A phenylalanine on a helix, with acidic residues close by, marks this site on a phage-associated protein from Neisseria.

Target sequence: METKYFVSYDGNRYGLFDTLELAEYYILKKMGWTDSKIADDWAFVKKEARKYGGDPFSSNGRHSLWVIGELKLSDGLILEVDGMPFDDFIEFIGEERGTEEFAEMKRRMVRYFLEGRNGQ

Starting nanobody: EVQLVESGGGLVQPGGSLRLSCAASGRTSGISTMAWYRQAPGKGRELVAGIGENGGTRYADSVKGRFTISRDNAKNTLYLQMNSLRPEDTAVYYCAALANPGSSPSISIGDLRVYWGQGTLVTVSS

Here is the predicted structure of the unmutated complex.
């Protein structure tokens, strides 16, 4: 059982990361932060953000187009997306369980989450 | 961001009724599907009912005919009317929302994000 982190910007998915810290680093570099600024300042920025609205890039966090989401996996299979059971997620986006459309959508979402849009 | 806050839980006798509410705030215009989940002690979280933006509903078999999901889009509030309550309905009930987190219309189904409330406890006991 493992958790991986995906990064999105304005509704578009950009990467899959093994740790929260790696996902944060990706975002900060895209925002123009240098390695020295990250090393010097990021821990304080996170601490201050947590006082007023939670983690800076969480799905329930402050106003930001950058968001970090979570996948739970077991043996390479996606179990949950953002805490929702994966099959429920697929069904809620419009495909009924037990149909070929559901199976195809599930395969597409596995590719989307595990291979990433930037890997296309 | 979307924030969800549940209310209406409590202690009720078997055969009784409760109405749960979930108030959504923040960027609520991007919410498409809302749902109620529940988690009993020592068990996994399970779907109770879901409702789409066009009003289509889905129910777990164990609650069909007893529970009714509804939403008031003007108030951004989700409801669960629970009738004929049984001890096995005892759980923490969670509100969930699928929403487009960005400003563009979502065409990519993987762009939807899931938001959760903190939960409200329902206890059905003599």
């Amino acid at each position: 059982m493992e958790t991986k982190y995906f990064v999105s910007y304005d509704g578009n998915r950009y990467g899959l990361f093994d740790t929260l810290e790696l996902a944060e680093y990706y975002i900060l570099k895209k925002m123009g932060w240098t390695d020295s600024k990250i090393a010097d300042d990021w821990a304080f920025v996170k601490k201050e953000a947590r006082k007023y609205g939670g983690d800076p890039f969480s799905s329930n966090g402050r106003h930001s187009l950058w968001v970090i989401g979570e996948l739970k996996l077991s043996d390479g299979l996606i179990l949950e997306v953002d805490g929702m059971p994966f099959d429920d997620f697929i069904e809620f986006i419009g495909e009924e369980r037990g149909t070929e459309e559901f199976a195809e959508m599930k395969r597409r979402m596995v590719r989307y989450f595990l291979e990433g849009r930037n890997g296309q | 961001e979307v924030q969800l806050v549940e209310s209406g839980g409590g202690l009720v006798q078997p055969g009784g009724s409760l109405r749960l509410s979930c108030a959504a705030s923040g960027r609520t215009s991007g919410i498409s599907t809302m749902a109620w989940y529940r988690q009993a002690p020592g068990k996994g979280r399970e779907l109770v009912a879901g409702i789409g933006e066009n009003g289509g509903t889905r129910y777990a078999d164990s609650v069909k005919g007893r529970f009714t999901i509804s939403r008031d889009n003007a108030k951004n509030t989700l409801y669960l009317q629970m009738n004929s309550l049984r001890p096995e309905d005892t759980a923490v009930y969670y509100c969930a929302a699928l929403a487009n987190p960005g400003s563009s219309p979502s065409i990519s189904i993987g762009d939807l994000r899931v938001y959760w409330g903190q939960g409200t406890l329902v206890t059905v006991s003599s």

All structures here were computed, so read every effect on binding as a prediction rather than a measurement. Numbering runs sequentially along each chain.

That phenylalanine, target F92, lay against binder T33, A35, Y37, L47 and L98. Nearby, binder R113, V114 and W116 gathered around target D82. All mutations were made in the binder.

## Mutant 1: G52K and D111A

G52 in CDR2 had no stable contact, while D111 in CDR3 hydrogen-bonded to target Y112. Together, the mutations were predicted to boost binding, and the mutant became the running best.

K52 hydrogen-bonded to the backbone of target E91, and A111 rested against target G11. Binder T33 also gained a hydrogen bond to the target F92 backbone, and binder R58 a salt bridge to target D88. These gains may have outweighed the lost bond.

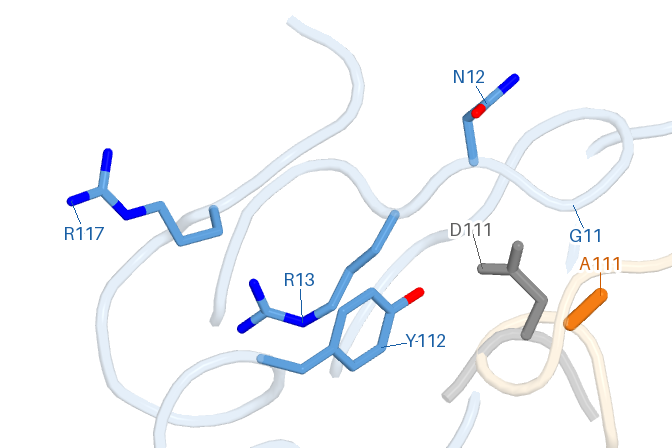
D111A near target G11 and Y112, with the old side chain gray, the new one orange and target residues blue. Throughout, dashed lines are the polar contacts of just the one model drawn; a bond that most other predictions lack is treated as absent in the text.

## Mutant 2: T33S and S104I

T33 in CDR1 lay against target F92 and bonded to its backbone; S104 in CDR3 grazed target D10. This mutant ranked higher than the running best and replaced it.

S33 kept both interactions with one methyl group fewer, while I104 only brushed target D10 and L65. The contacts offer no clear explanation for the gain.

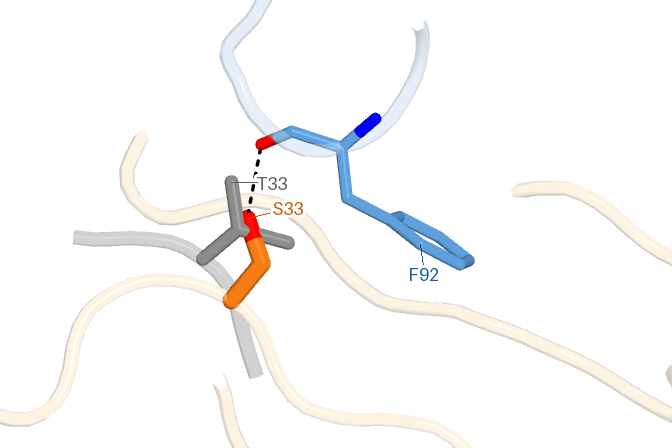
T33S beside target F92.

## Mutant 3: S33K and A111D

S33 held target F92, whereas A111 no longer had a stable partner. The pair was predicted to be severely damaging and was discarded.

The complex could not be modeled reliably. A long lysine may not fit beside F92, but the restored aspartate could also have contributed.

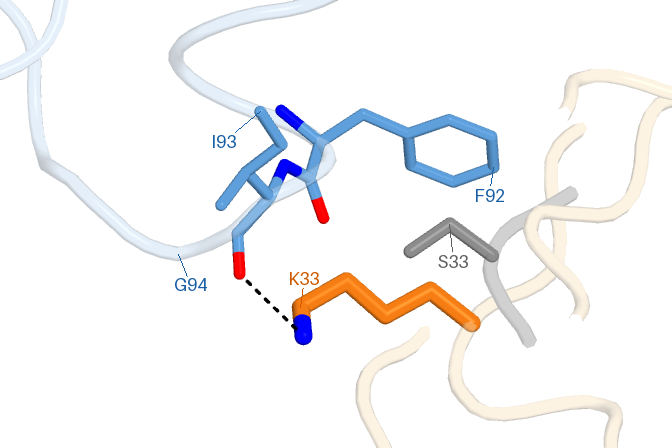
S33K with target F92, I93 and G94.

## Mutant 4: R58K

R58 in CDR2 formed salt bridges with target D88 and E91, close to the like charge of target R97. Lysine was predicted to weaken binding, so arginine stayed.

K58 kept the bridge to E91 but lost D88. Arginine's broad guanidinium group probably spanned the two acids more easily than lysine's single amine.

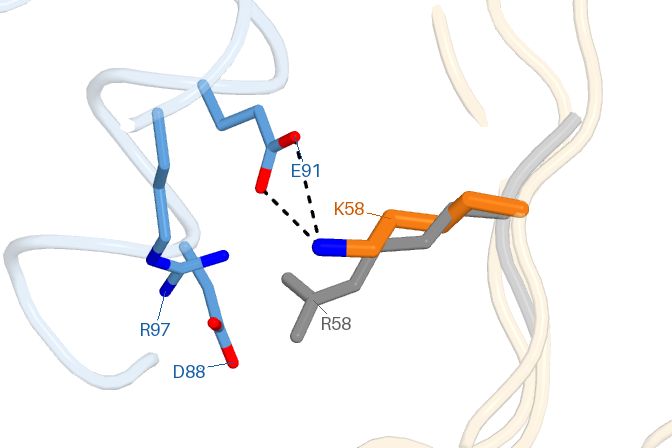
R58K among target D88, E91 and R97.

## Mutant 5: S33N and K52S

S33 bonded to the target F92 backbone, and K52 now leaned on target E91. The mutant scored far below the running best and was dropped.

N33 preserved the F92 interactions, but the short S52 lost E91. Binder Y37, L47 and L98 also lost contact with target P85, F92 and M84, respectively, suggesting that one or both mutations loosened the hydrophobic center.

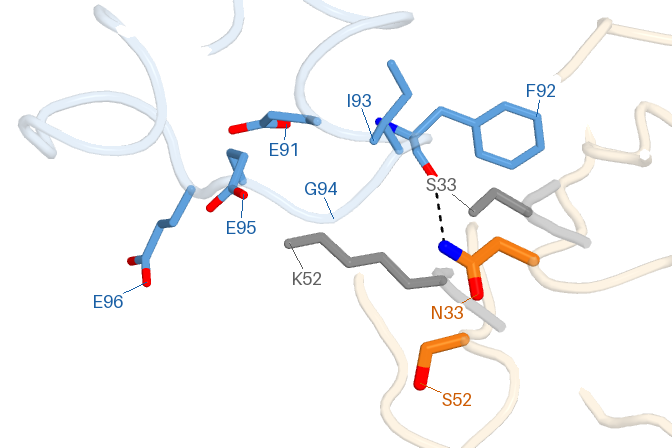
S33N and K52S along the target stretch from E91 to E96.

## Mutant 6: S33I and R113W

S33 sat against target F92. R113 in CDR3 touched target V67, bonded to the I68 backbone and formed a salt bridge with D82. The combination ranked far lower, leaving the running best in place.

No trustworthy pose emerged. Tryptophan cannot supply the charge that paired with D82, and isoleucine lacks serine's hydroxyl; either loss, or the added bulk, might have been responsible.

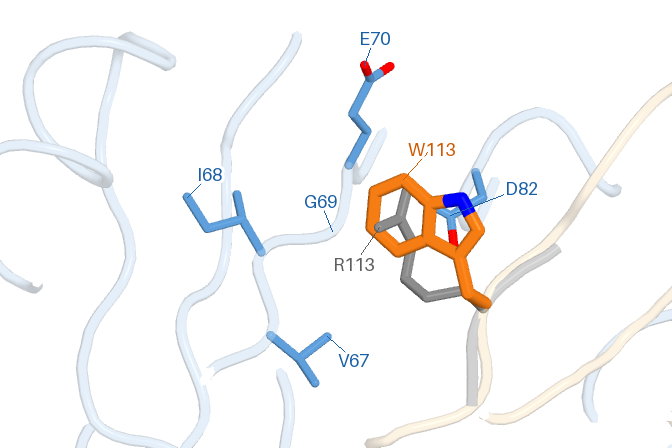
R113W laid onto the earlier design's pose, near target V67, I68 and D82.

## Mutant 7: S32R and R113K

S32 in CDR1 made no lasting contact, while R113 engaged target V67, I68 and D82. These mutations were predicted to strengthen binding, and both were carried forward.

K113 retained V67 and the D82 salt bridge but not the I68 bond, and R32 found no steady partner. Elsewhere, binder L98 reached target I93, and binder S103 hydrogen-bonded to target D10. The benefit may have come indirectly, through a resettling of CDR3.

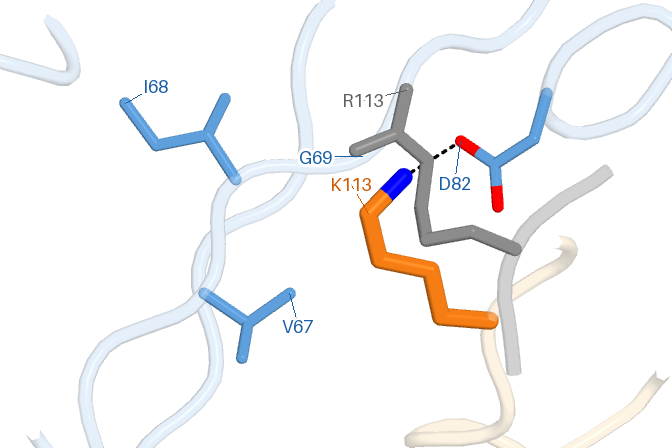
R113K beside target V67, I68 and D82.

## Mutant 8: I51W and K113L

I51 in CDR2 only skimmed target F92; K113 touched target V67 and paired with D82. Predicted binding diminished sharply, and neither mutation was kept.

L113 still met V67 but could not form the salt bridge, W51 had no stable contact, and the binder shifted on the target. Losing the charge is a plausible cause, although the bulky tryptophan may have contributed.

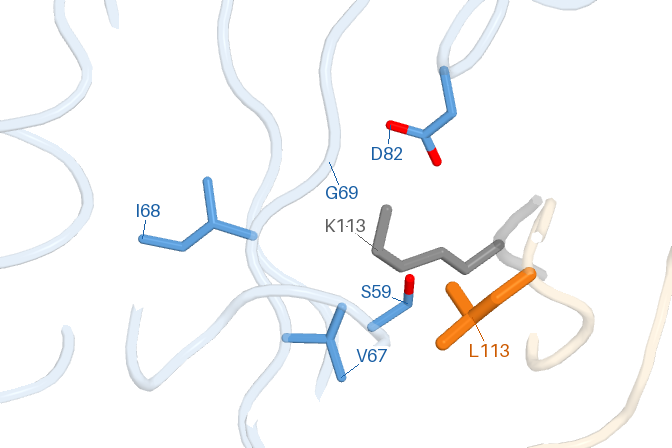
K113L with target S59, V67 and D82.

## Mutant 9: P101L

P101 in CDR3 rested on target V67. Leucine was predicted to be advantageous, making this mutant the running best.

L101 kept that contact, while binder K113 gained a hydrogen bond to the target I68 backbone and settled against D82. Replacing rigid proline with a flexible aliphatic residue probably let the loop fit this target strand more closely.

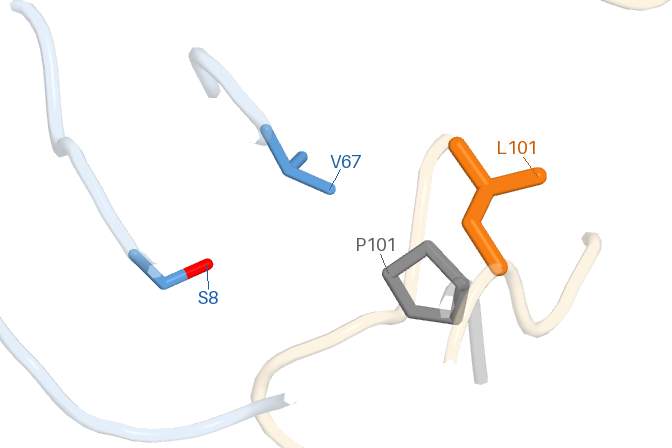
P101L near target S8 and V67.

## Mutant 10: R32N and L101Y

By now R32 hydrogen-bonded to the backbone of target I93, and L101 covered target V67. The mutant scored below the running best and was set aside.

Both contacts disappeared: N32 had no stable partner, and Y101 merely grazed target L65. Asparagine may have been too short, and the aromatic ring poorly shaped for the spot on V67.

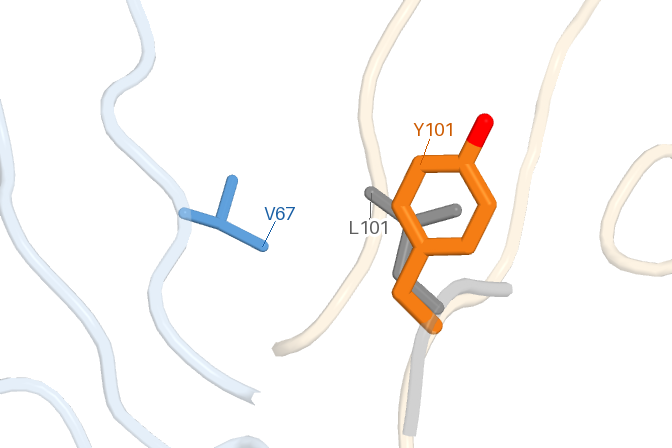
L101Y beside target V67.

## Mutant 11: R27V and S33D

R27 in CDR1 lay against target H63, and S33 bonded to the target F92 backbone. The pair was predicted to diminish binding and was not retained.

V27 still touched H63, while D33 stayed against F92 without the hydrogen bond. Aspartate may be a poor substitute for a neutral hydroxyl near this acidic helix. New contacts between binder E1 and target G53 apparently did not compensate.

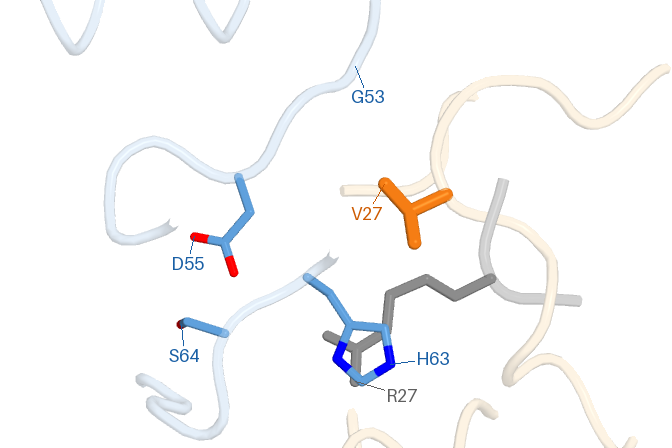
R27V near target G53, D55 and H63.

## Mutant 12: R27S and G110D

R27 contacted target H63, and the backbone of G110 in CDR3 hydrogen-bonded to target S8. This mutant ranked far lower than the running best and was rejected.

S27 lost H63, and D110 traded S8 for target G11 and Y112. Binder S103 also lost target L65, and binder K113 its bond to target I68. Glycine may permit a loop shape that aspartate disrupts, though its effect was not isolated.

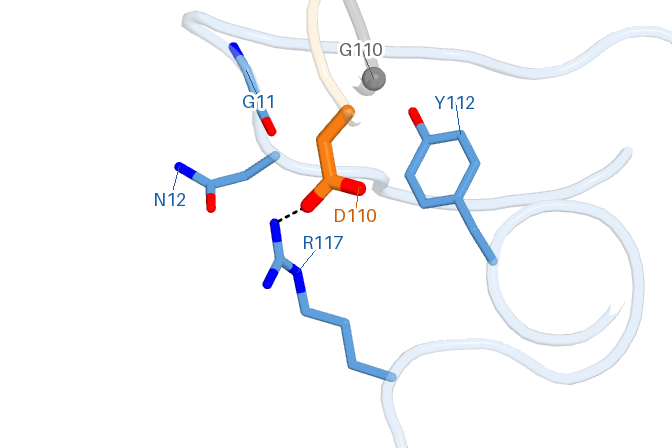
G110D with target G11 and Y112.

## Mutant 13: R58Y

At this stage R58 formed a salt bridge with target E91 and lay against target R97. Tyrosine was predicted to be damaging, so R58 remained.

Y58 touched E91 without pairing charges, and binder R32 lost its bond to target I93. Removing the repulsion from R97 seemingly did not repay these losses.

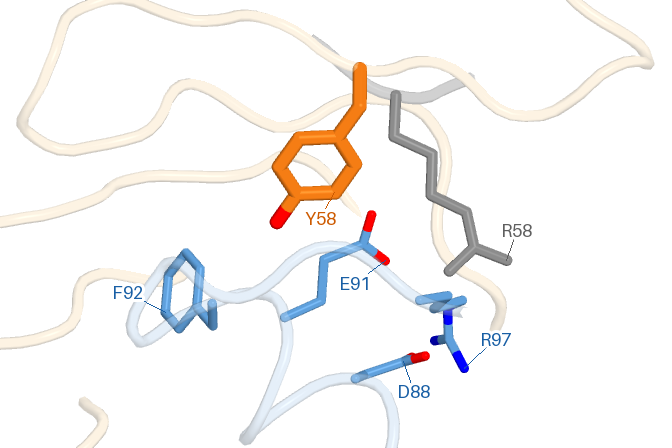
R58Y among target D88, E91, F92 and R97.

## Mutant 14: S108N

S108 in CDR3 made only glancing contact with target D10 and G11. Asparagine was predicted to be tolerated, scoring about level with the running best, which stayed unchanged.

N108 just brushed G11, suggesting that this peripheral position contributed little with either side chain.

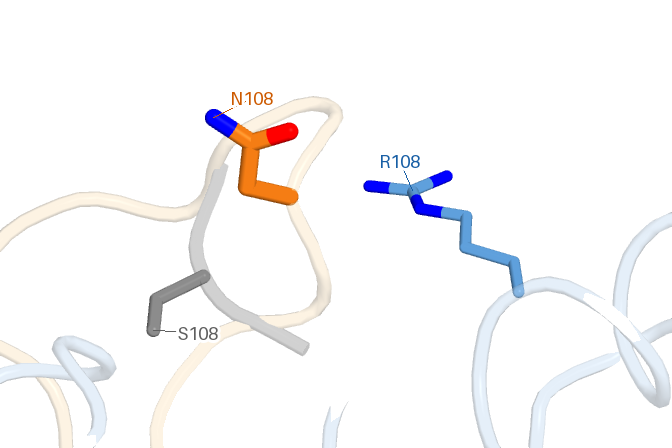
S108N near target R108, with the old binder laid onto the new pose.

## Mutant 15: R58K and I104S

R58 paired with target E91, and I104 scarcely reached target D10. The mutant ranked about even with the running best and was not adopted.

K58 kept the E91 salt bridge, and S104 had no lasting contact. Unlike in mutant 4, arginine had no bridge to target D88 to lose, which may explain the milder result, although the accompanying I104S complicates the comparison.

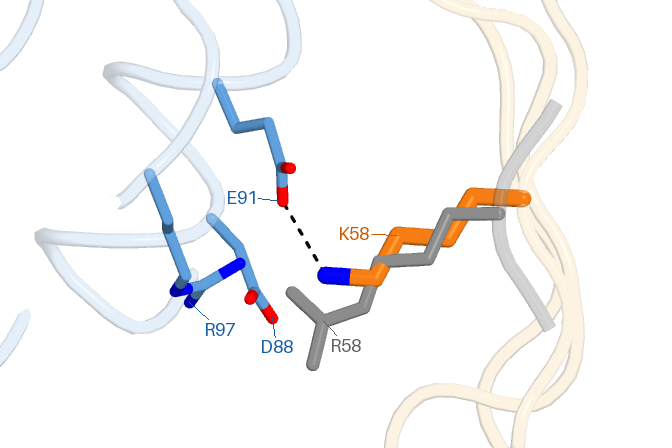
R58K beside target D88, E91 and R97.

## What the predictions favor

The best design overall was mutant 9, which carried S32R, T33S, G52K, P101L, S104I, D111A and R113K and scored far above the starting nanobody.

Final sequence: EVQLVESGGGLVQPGGSLRLSCAASGRTSGIRSMAWYRQAPGKGRELVAGIKENGGTRYADSVKGRFTISRDNAKNTLYLQMNSLRPEDTAVYYCAALANLGSIPSISIGALKVYWGQGTLVTVSS

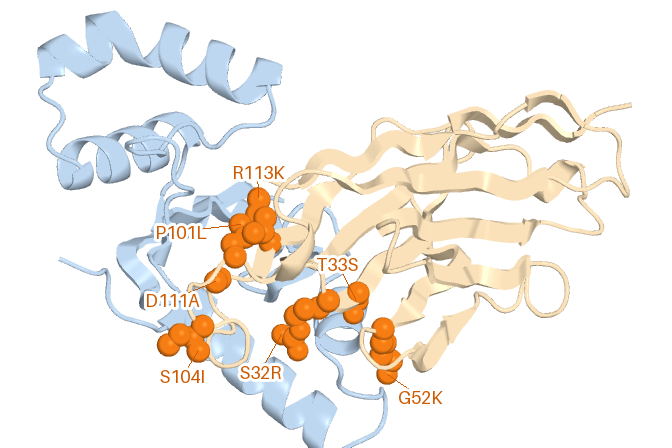
The final complex, with the target pale blue, the binder pale orange and side chains that differ from the start as orange spheres.

The predictions favor a binder that covers the target's hydrophobic patch of M84, F89, F92 and I93 with nonpolar and aromatic side chains, here A35, Y37, L47, L98, L112, V114 and W116. These were never mutated, so their role rests on modeled contacts alone. Beside them, the preferred binder residues are a small serine at 33, bonding to the target F92 backbone, and leucine at 101, against target V67.

Around that center, the models favor positive charges facing the target's acids: binder 113 opposite D82, and binder 58 opposite E91, with arginine the safer choice at 58. Long side chains at binder 32 and 52 reach the target helix, and glycine at 110 bonds to target S8.

The predictions argue against removing the charge at binder 58 or 113, placing larger or charged residues at 33, and introducing tyrosine at 101 or aspartate at 110. Except at position 58, these warnings come from paired mutations, so the blame on any single residue remains uncertain.